# Designing a nanobody against Weissella LexA

The only tryptophan in the LexA repressor from Weissella sits in a helix, close in sequence to a loop carrying phenylalanine, proline and glutamate. This stretch is part of the site addressed by a nanobody through its binding loops, the CDRs. Every structure and binding effect described here is predicted by computation, not measured.

Target: MAKKEEKQLNVLRFIYETSHRNGFPPTIREIGDGLGMTSPSTVHGYLTRLQDKGYLFRDPDKPRALEITASGLNAMGIQQNPTIPYLDGPWSKFNPETAHRSPLPDNLIRYAGKLFLMRMTGDNMQKIGIFDGDDLYISQQNDAENGEIVAYIGQDQKVKIARFFRERAQYRFQPENNQYHPEIMFELTIIGRVVSLFRNSIY

Starting nanobody: DVQLVESGGGVVQPGGSLRLSCVASGYTISNFALGWYRQAPGKEREKVAHIWFNSFITYADSAKGRFTISRDESKNTVYLQMNSLRPEDTAAYYCRAFDLVYFEPYWGQGTLVTVSS

Computed backbone of the complex, before any changes:
């Protein structure tokens, strides 16, 4: 009874430690090798029991898709930290369930569940202090008030950052850099509002 | 405590329609990845449809063109409209809400759909 539960937690801890060390979860063989389990069916049995307890989530379509749930972290006595998904590709392919994750800052908790992160590219917002390489915290929404800084889908189908203005017959996406011209759109293509940023380095 | 309660299952003839509902309590669905899954006897549970903020809607290939996922935040409810039903759609249908902030799934108890003459 206690020995069986101890072994299950050891499997869970191995997955946690290996994922933390390597940046990706272990395979079934690596789990077996690390814990002295010679049969893959034995490892599979422990994974199934951990999934049944709600400690482990697995994407059946991906070979290294073992994820420890909040309940799994709690079972190991590991303090849970809230996270948000990172957009690092086209919006049309963004899957918030499988995206890379970053910590949610405490001061942004009021946006929890609506936030995603993306990296700023280019210098078109330089005048207001948004620089290339900044991590932008974006609250998902499809509309905005005049003067708000938004993420939107441009005519080139890329995610772009600008100050938004609703005009009588058009939408104007205004860069904050005099070297760039506004983009005029006739459809509302907003995917979110920029609510904060984090600058990873200063020179 | 998040609780999800499915309803709307039943017995229908091939080509018929059903609308499944999933009512959430103890939590607001507006902030979660929502989905419908199904499990036929002897088979693995499989994705049917997912929705996040009405901005990302995906369907399994078997559901495309026949099923529609939607949500009503005022009723804290997610729906699955199933049209042109086939015998292979017979399964227990489960609602899932996924907390993307704490990375935690919540499941309903399921509702049975039977498509037969």
């Amino acid at each position: 009874m206690a020995k069986k539960e101890e072994k299950q937690l050891n499997v869970l801890r191995f997955i946690y430690e290996t994922s933390h060390r390597n940046g990706f979860p272990p395979t079934i063989r690596e789990i077996g090798d690390g814990l002295g389990m010679t049969s893959p069916s034995t490892v599979h049995g422990y994974l199934t029991r951990l999934q049944d307890k709600g400690y482990l989530f697995r994407d059946p379509d991906k070979p290294r898709a073992l994820e420890i749930t909040a309940s799994g972290l709690n079972a190991m006595g590991i303090q849970q930290n809230p996270t948000i998904p990172y957009l690092d590709g086209p919006w049309s392919k963004f899957n918030p369930e499988t995206a890379h994750r970053s910590p949610l800052p405490d001061n942004l908790i009021r946006y929890a569940g609506k936030l995603f992160l993306m990296r700023m590219t280019g210098d078109n917002m330089q005048k207001i202090g948004i620089f290339d390489g900044d991590d932008l915290y974006i609250s998902q929404q499809n509309d905005a008030e005049n003067g708000e800084i938004v993420a939107y889908i441009g005519q080139d189908q890329k995610v772009k950052i600008a100050r938004f203005f609703r005009e009588r017959a058009q939408y104007r996406f205004q860069p904050e850099n005099n070297q760039y011209h506004p983009e005029i759109m006739f459809e509302l293509t907003i995917i979110g509002r920029v609510v904060s940023l984090f600058r990873n380095s200063i020179y | 405590d998040v609780q999800l309660v499915e309803s709307g299952g039943g017995v229908v003839q091939p080509g018929g329609s059903l609308r499944l509902s999933c009512v959430a309590s103890g939590y607001t669905i507006s902030n979660f990845a929502l989905g419908w899954y199904r499990q036929a006897p002897g088979k693995e549970r499989e994705k049917v449809a997912h929705i996040w903020f009405n901005s990302f809607i995906t369907y399994a290939d078997s559901a495309k063109g026949r099923f529609t996922i939607s949500r009503d935040e005022s009723k804290n409810t997610v729906y699955l409209q199933m049209n042109s039903l086939r015998p292979e759609d017979t399964a227990a249908y489960y609602c899932r809400a996924f907390d993307l902030v704490y990375f935690e799934p919540y499941w309903g108890q399921g509702t049975l759909v039977t498509v037969s003459s």

Numbering runs sequentially along each chain, without an antibody scheme. Replacements always refer to the binder, and each design is built from and compared with the incumbent, the best design so far.

## The CDR2 aromatics and CDR3

We begin with F53->E/Y102->R. F53 in CDR2 rests against target K114 and Q140, and Y102 in CDR3 against target P82. The design ranks lower than the start and has no reliable pose. Charged side chains may be poor substitutes for these rings, though the pair cannot be separated.

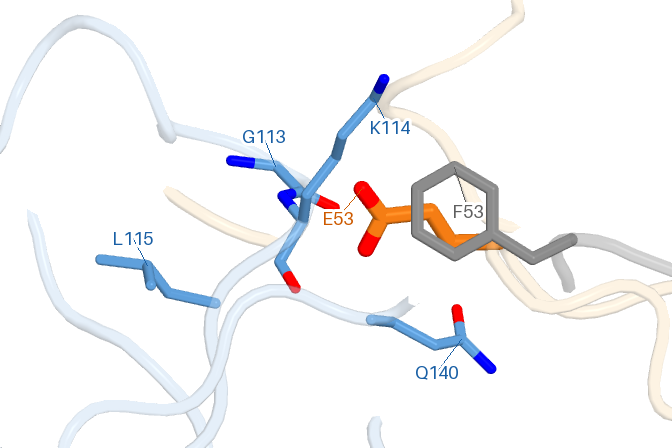
F53->E overlaid on the starting pose near target K114 and Q140, with the old side chain gray, the new one orange and target residues blue. In every panel, a dashed line is a polar contact in that particular model; some don't hold up in repeat predictions, and the text doesn't count them.

E104->S shortens a CDR3 glutamate that hydrogen bonds to target S71 and the backbone of A70 and S71. This is predicted to weaken binding. No dependable pose emerges; in this setting, serine may be too short to keep those bonds.

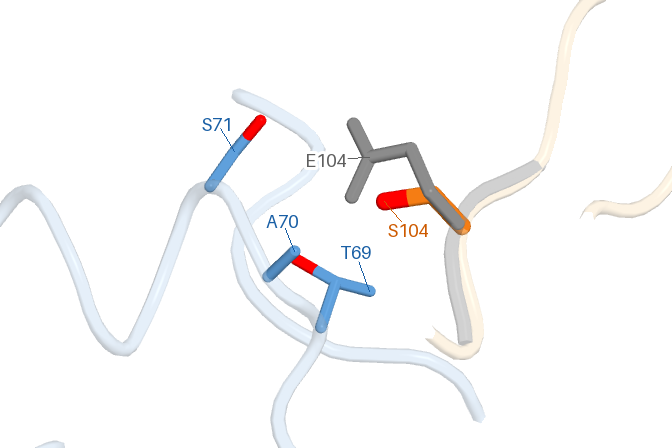
E104->S overlaid on the starting pose near target T69, A70 and S71.

F53->A removes the ring lying against target K114 and Q140. The design is less likely to bind, by the model, and its placement is uncertain. Since this replacement stands alone, the ring appears to supply useful packing at this stage.

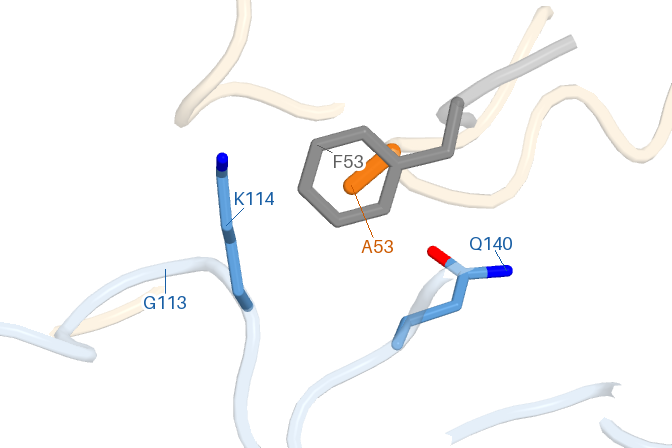
F53->A overlaid on the starting pose near target K114 and Q140.

F98->L/L100->Y alters CDR3, where F98 touches target E97, and L100 touches target P96 and E97 while its backbone bonds to target R101. The result is a poorer predicted binder, without a trustworthy pose. Either the lost ring or the added bulk could spoil the fit.

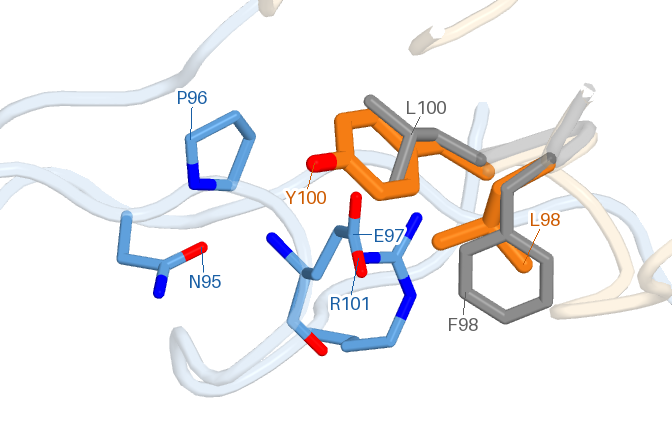
F98->L/L100->Y overlaid on the starting pose near target P96, E97 and R101.

F56->L changes the CDR2 residue lying on target W91 and F94. It is predicted to stabilize the complex, and this design becomes the incumbent. Leucine keeps both partners, and binder F53 now reaches W91 too. A smaller hydrophobic side chain may let the loop settle better against these rings.

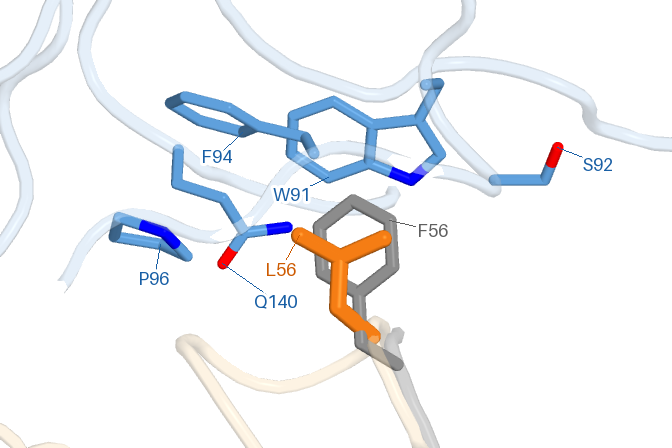
F56->L beside target W91 and F94.

Next comes L100->W/F103->N. L100 sits on target P96 and E97, while F103 spans target F57, E67, I68, E97 and R101 and shares a backbone bond with A70. The design ranks far lower and cannot be placed with confidence. Tryptophan may crowd the site, or asparagine may cover too little of it.

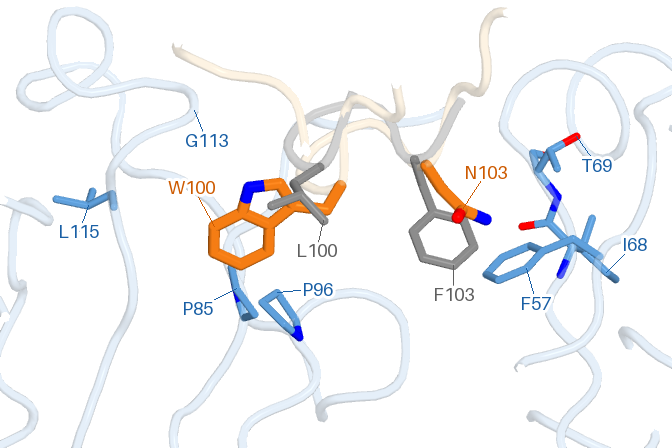
L100->W/F103->N overlaid on the incumbent's pose near target F57, I68, P85 and P96.

Y102->W/F103->L enlarges the ring on target P82 and replaces the broadly contacting F103. Predicted binding is essentially unchanged, so the incumbent stays. W102 still covers P82, but L103 keeps only target R101. The contacts do not explain why that loss costs so little.

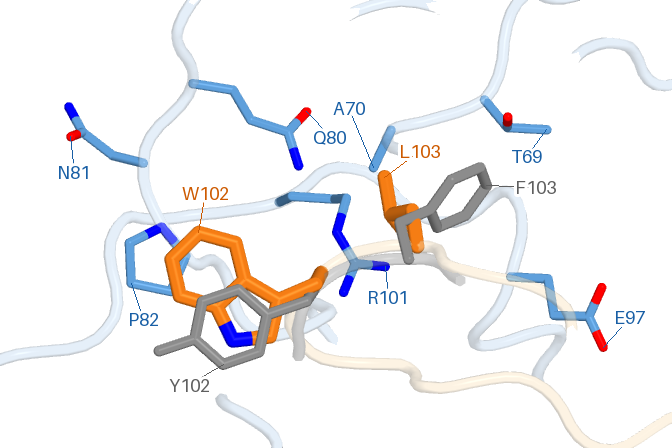
Y102->W/F103->L near target P82, E97 and R101.

## The surface around target A112 and P96

N31->D adds a charge to a CDR1 residue that only grazes target A112 and G113. The design ranks about level and is not kept. Aspartate makes the same glancing contact, suggesting that this position contributes little.

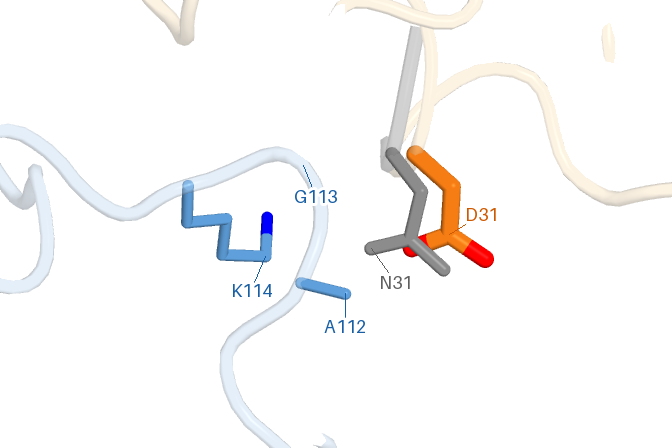
N31->D near target A112 and G113.

L100->I moves the branch point of the side chain on target P96 and E97. The model finds binding about equally likely, and leucine stays. Isoleucine exchanges E97 for target P85 while keeping P96 and the backbone bond to target R101, apparently an even trade.

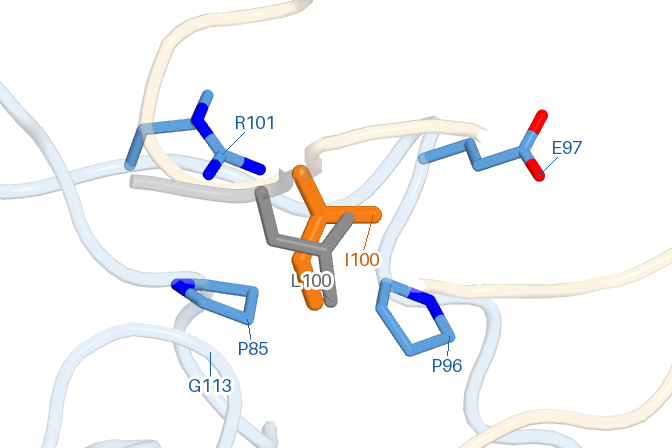
L100->I near target P85, P96, E97 and R101.

In N54->P/V101->A, the CDR2 asparagine only brushes target Q140 and N142, while the CDR3 valine touches target P82 and A112 and pairs its backbone with T83. The design is a better predicted binder and takes over as incumbent. P54 lies against N142, A101 gives up only P82, and binder L56 gains target P96. Proline may stiffen CDR2 in a useful shape, though either replacement could be responsible.

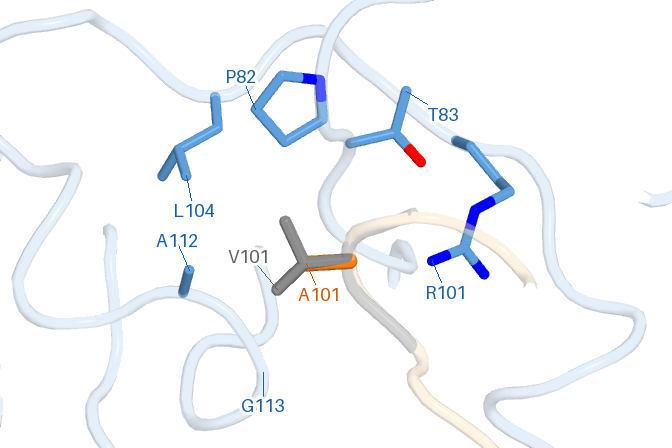
V101->A near target P82, T83 and A112.

## The patch from target W91 to E97

L56->F/Y102->E restores phenylalanine where leucine touches target W91, F94 and P96, and replaces the ring on target P82. It is predicted to destabilize the complex severely, leaving no credible pose. Phenylalanine was already the poorer choice at 56, and glutamate probably suits a proline surface badly.

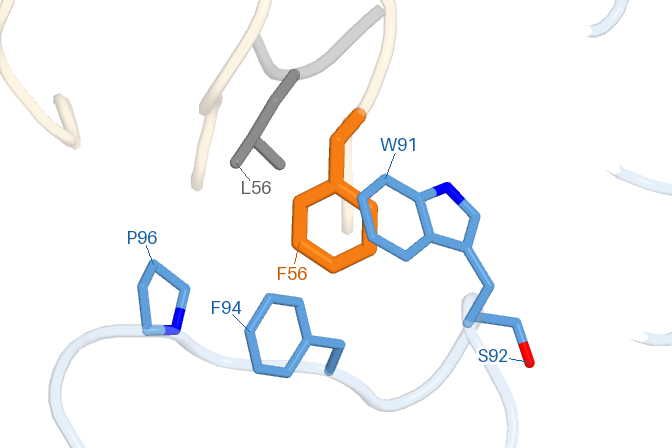
L56->F beside target W91, F94 and P96.

W52->R/Y102->I changes the CDR2 tryptophan that contacts target N95 and P96 and hydrogen bonds to E97, along with the tyrosine on target P82. The design is far less likely to bind, by the model, and its pose is unresolved. Arginine might seem a good partner for E97, but losing one or both aromatic faces probably outweighs any attraction.

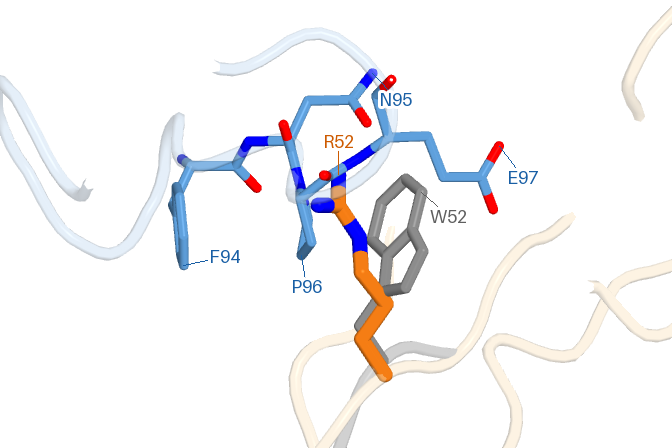
W52->R overlaid on the incumbent's pose near target N95, P96 and E97.

A33->Y/E104->S enlarges a CDR1 alanine that scarcely reaches target E97 and shortens the glutamate bonded to target S71. The pair is predicted to strengthen binding and is carried forward. Y33 covers target P96 and E97, while S104 has no consistent partner. Binder W52 leaves E97 for target F94 and K114 and a bond to the G113 backbone. Because E104->S alone ranked lower in the starting design, tyrosine is the likelier source of the gain, perhaps by filling a gap.

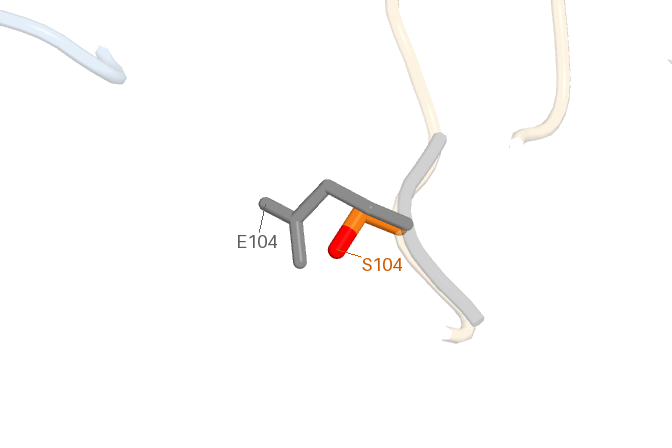
E104->S with the previous binder overlaid on the new pose, and no target residue near enough to draw.

## From target F57 to K114 and N142

S30->D/F103->Y changes a CDR1 serine that just skims target K114 and a CDR3 ring on target E97 and R101. The design ranks higher and becomes the incumbent. D30 makes a backbone hydrogen bond to K114, and Y103 adds target F57 and a bond to the E97 backbone. Binder W52 gains target P85, and P54 takes over target Q140 from F53. Tyrosine's hydroxyl and aspartate's charge near a lysine could each help.

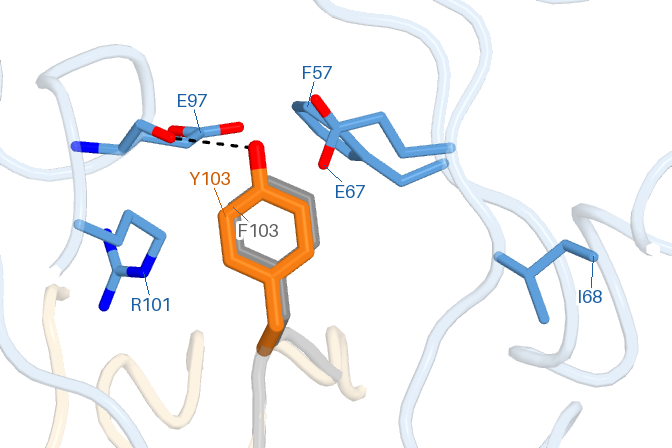
F103->Y near target F57, E97 and R101, with the previous binder overlaid on the new pose.

P54->N/S55->G alters CDR2 where proline meets target Q140, Q141 and N142, and serine meets target W91 and I191. This is a much poorer predicted binder. N54 hardly reaches N142, G55 makes only a backbone bond to W91, and binder W52 loses target P85. Binder F53 regains Q140 and A101 adds a bond to target T83, but these evidently cannot offset the lost packing and a probably floppier loop.

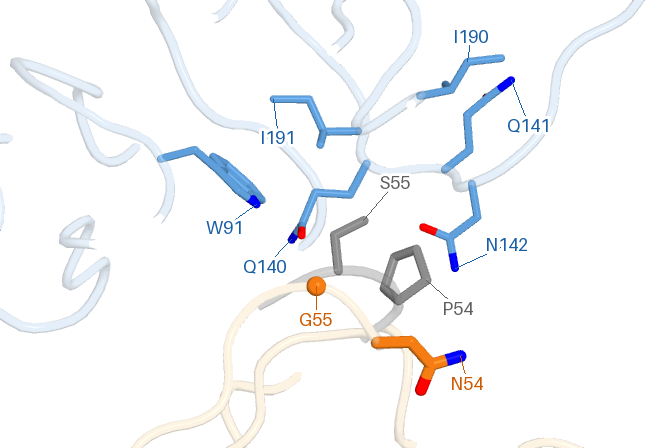
P54->N/S55->G near target W91, Q140, N142 and I191.

W52->Q replaces a ring now surrounded by target P85, F94, P96, K114, F116 and Q140 and bonded to the G113 backbone. It is predicted to weaken binding sharply, and no convincing pose remains. Glutamine can hydrogen bond, but presumably cannot fill this largely hydrophobic pocket.

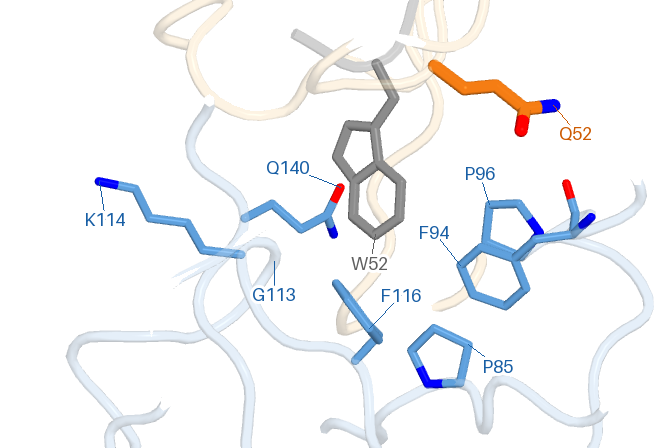
W52->Q overlaid on the incumbent's pose near target P85, F94, P96 and F116.

## What the site asks of a binder

The best design carries S30->D/A33->Y/N54->P/F56->L/V101->A/F103->Y/E104->S. It ranks far higher than the start, with a moderately confident predicted interface.

Final nanobody: DVQLVESGGGVVQPGGSLRLSCVASGYTIDNFYLGWYRQAPGKEREKVAHIWFPSLITYADSAKGRFTISRDESKNTVYLQMNSLRPEDTAAYYCRAFDLAYYSPYWGQGTLVTVSS

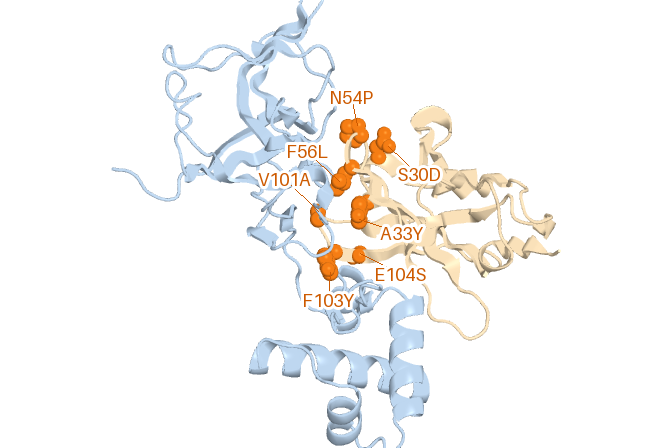
The final complex, with the target pale blue, the binder pale orange and side chains differing from the start as orange spheres.

The predictions favor covering the target's W91, F94 and P96 with well-fitted hydrophobic groups: tryptophan at binder 52, leucine rather than phenylalanine at 56, and probably tyrosine at 33. Proline at 54 and serine at 55 are favored together, along target Q140 to N142 and W91. Target E97 is flanked by binder Y33, F98 and Y103 and forms a salt bridge with binder R96, which is never varied.

In CDR3, the model accepts leucine or isoleucine at 100, a small residue at 101 whose backbone pairs with target T83, and an aromatic at 102 over target P82. Binder D30 and Y103 are favored as a pair, and S104 ends up bonded to the target's A70 backbone.

The predictions argue against replacing W52 with a polar residue or trimming F53, although the latter is tested only in the starting design. Large rings at 100, nonaromatic residues at 102, asparagine at 103 and a loosened CDR2 also look unfavorable, with the caution that this evidence comes from paired replacements.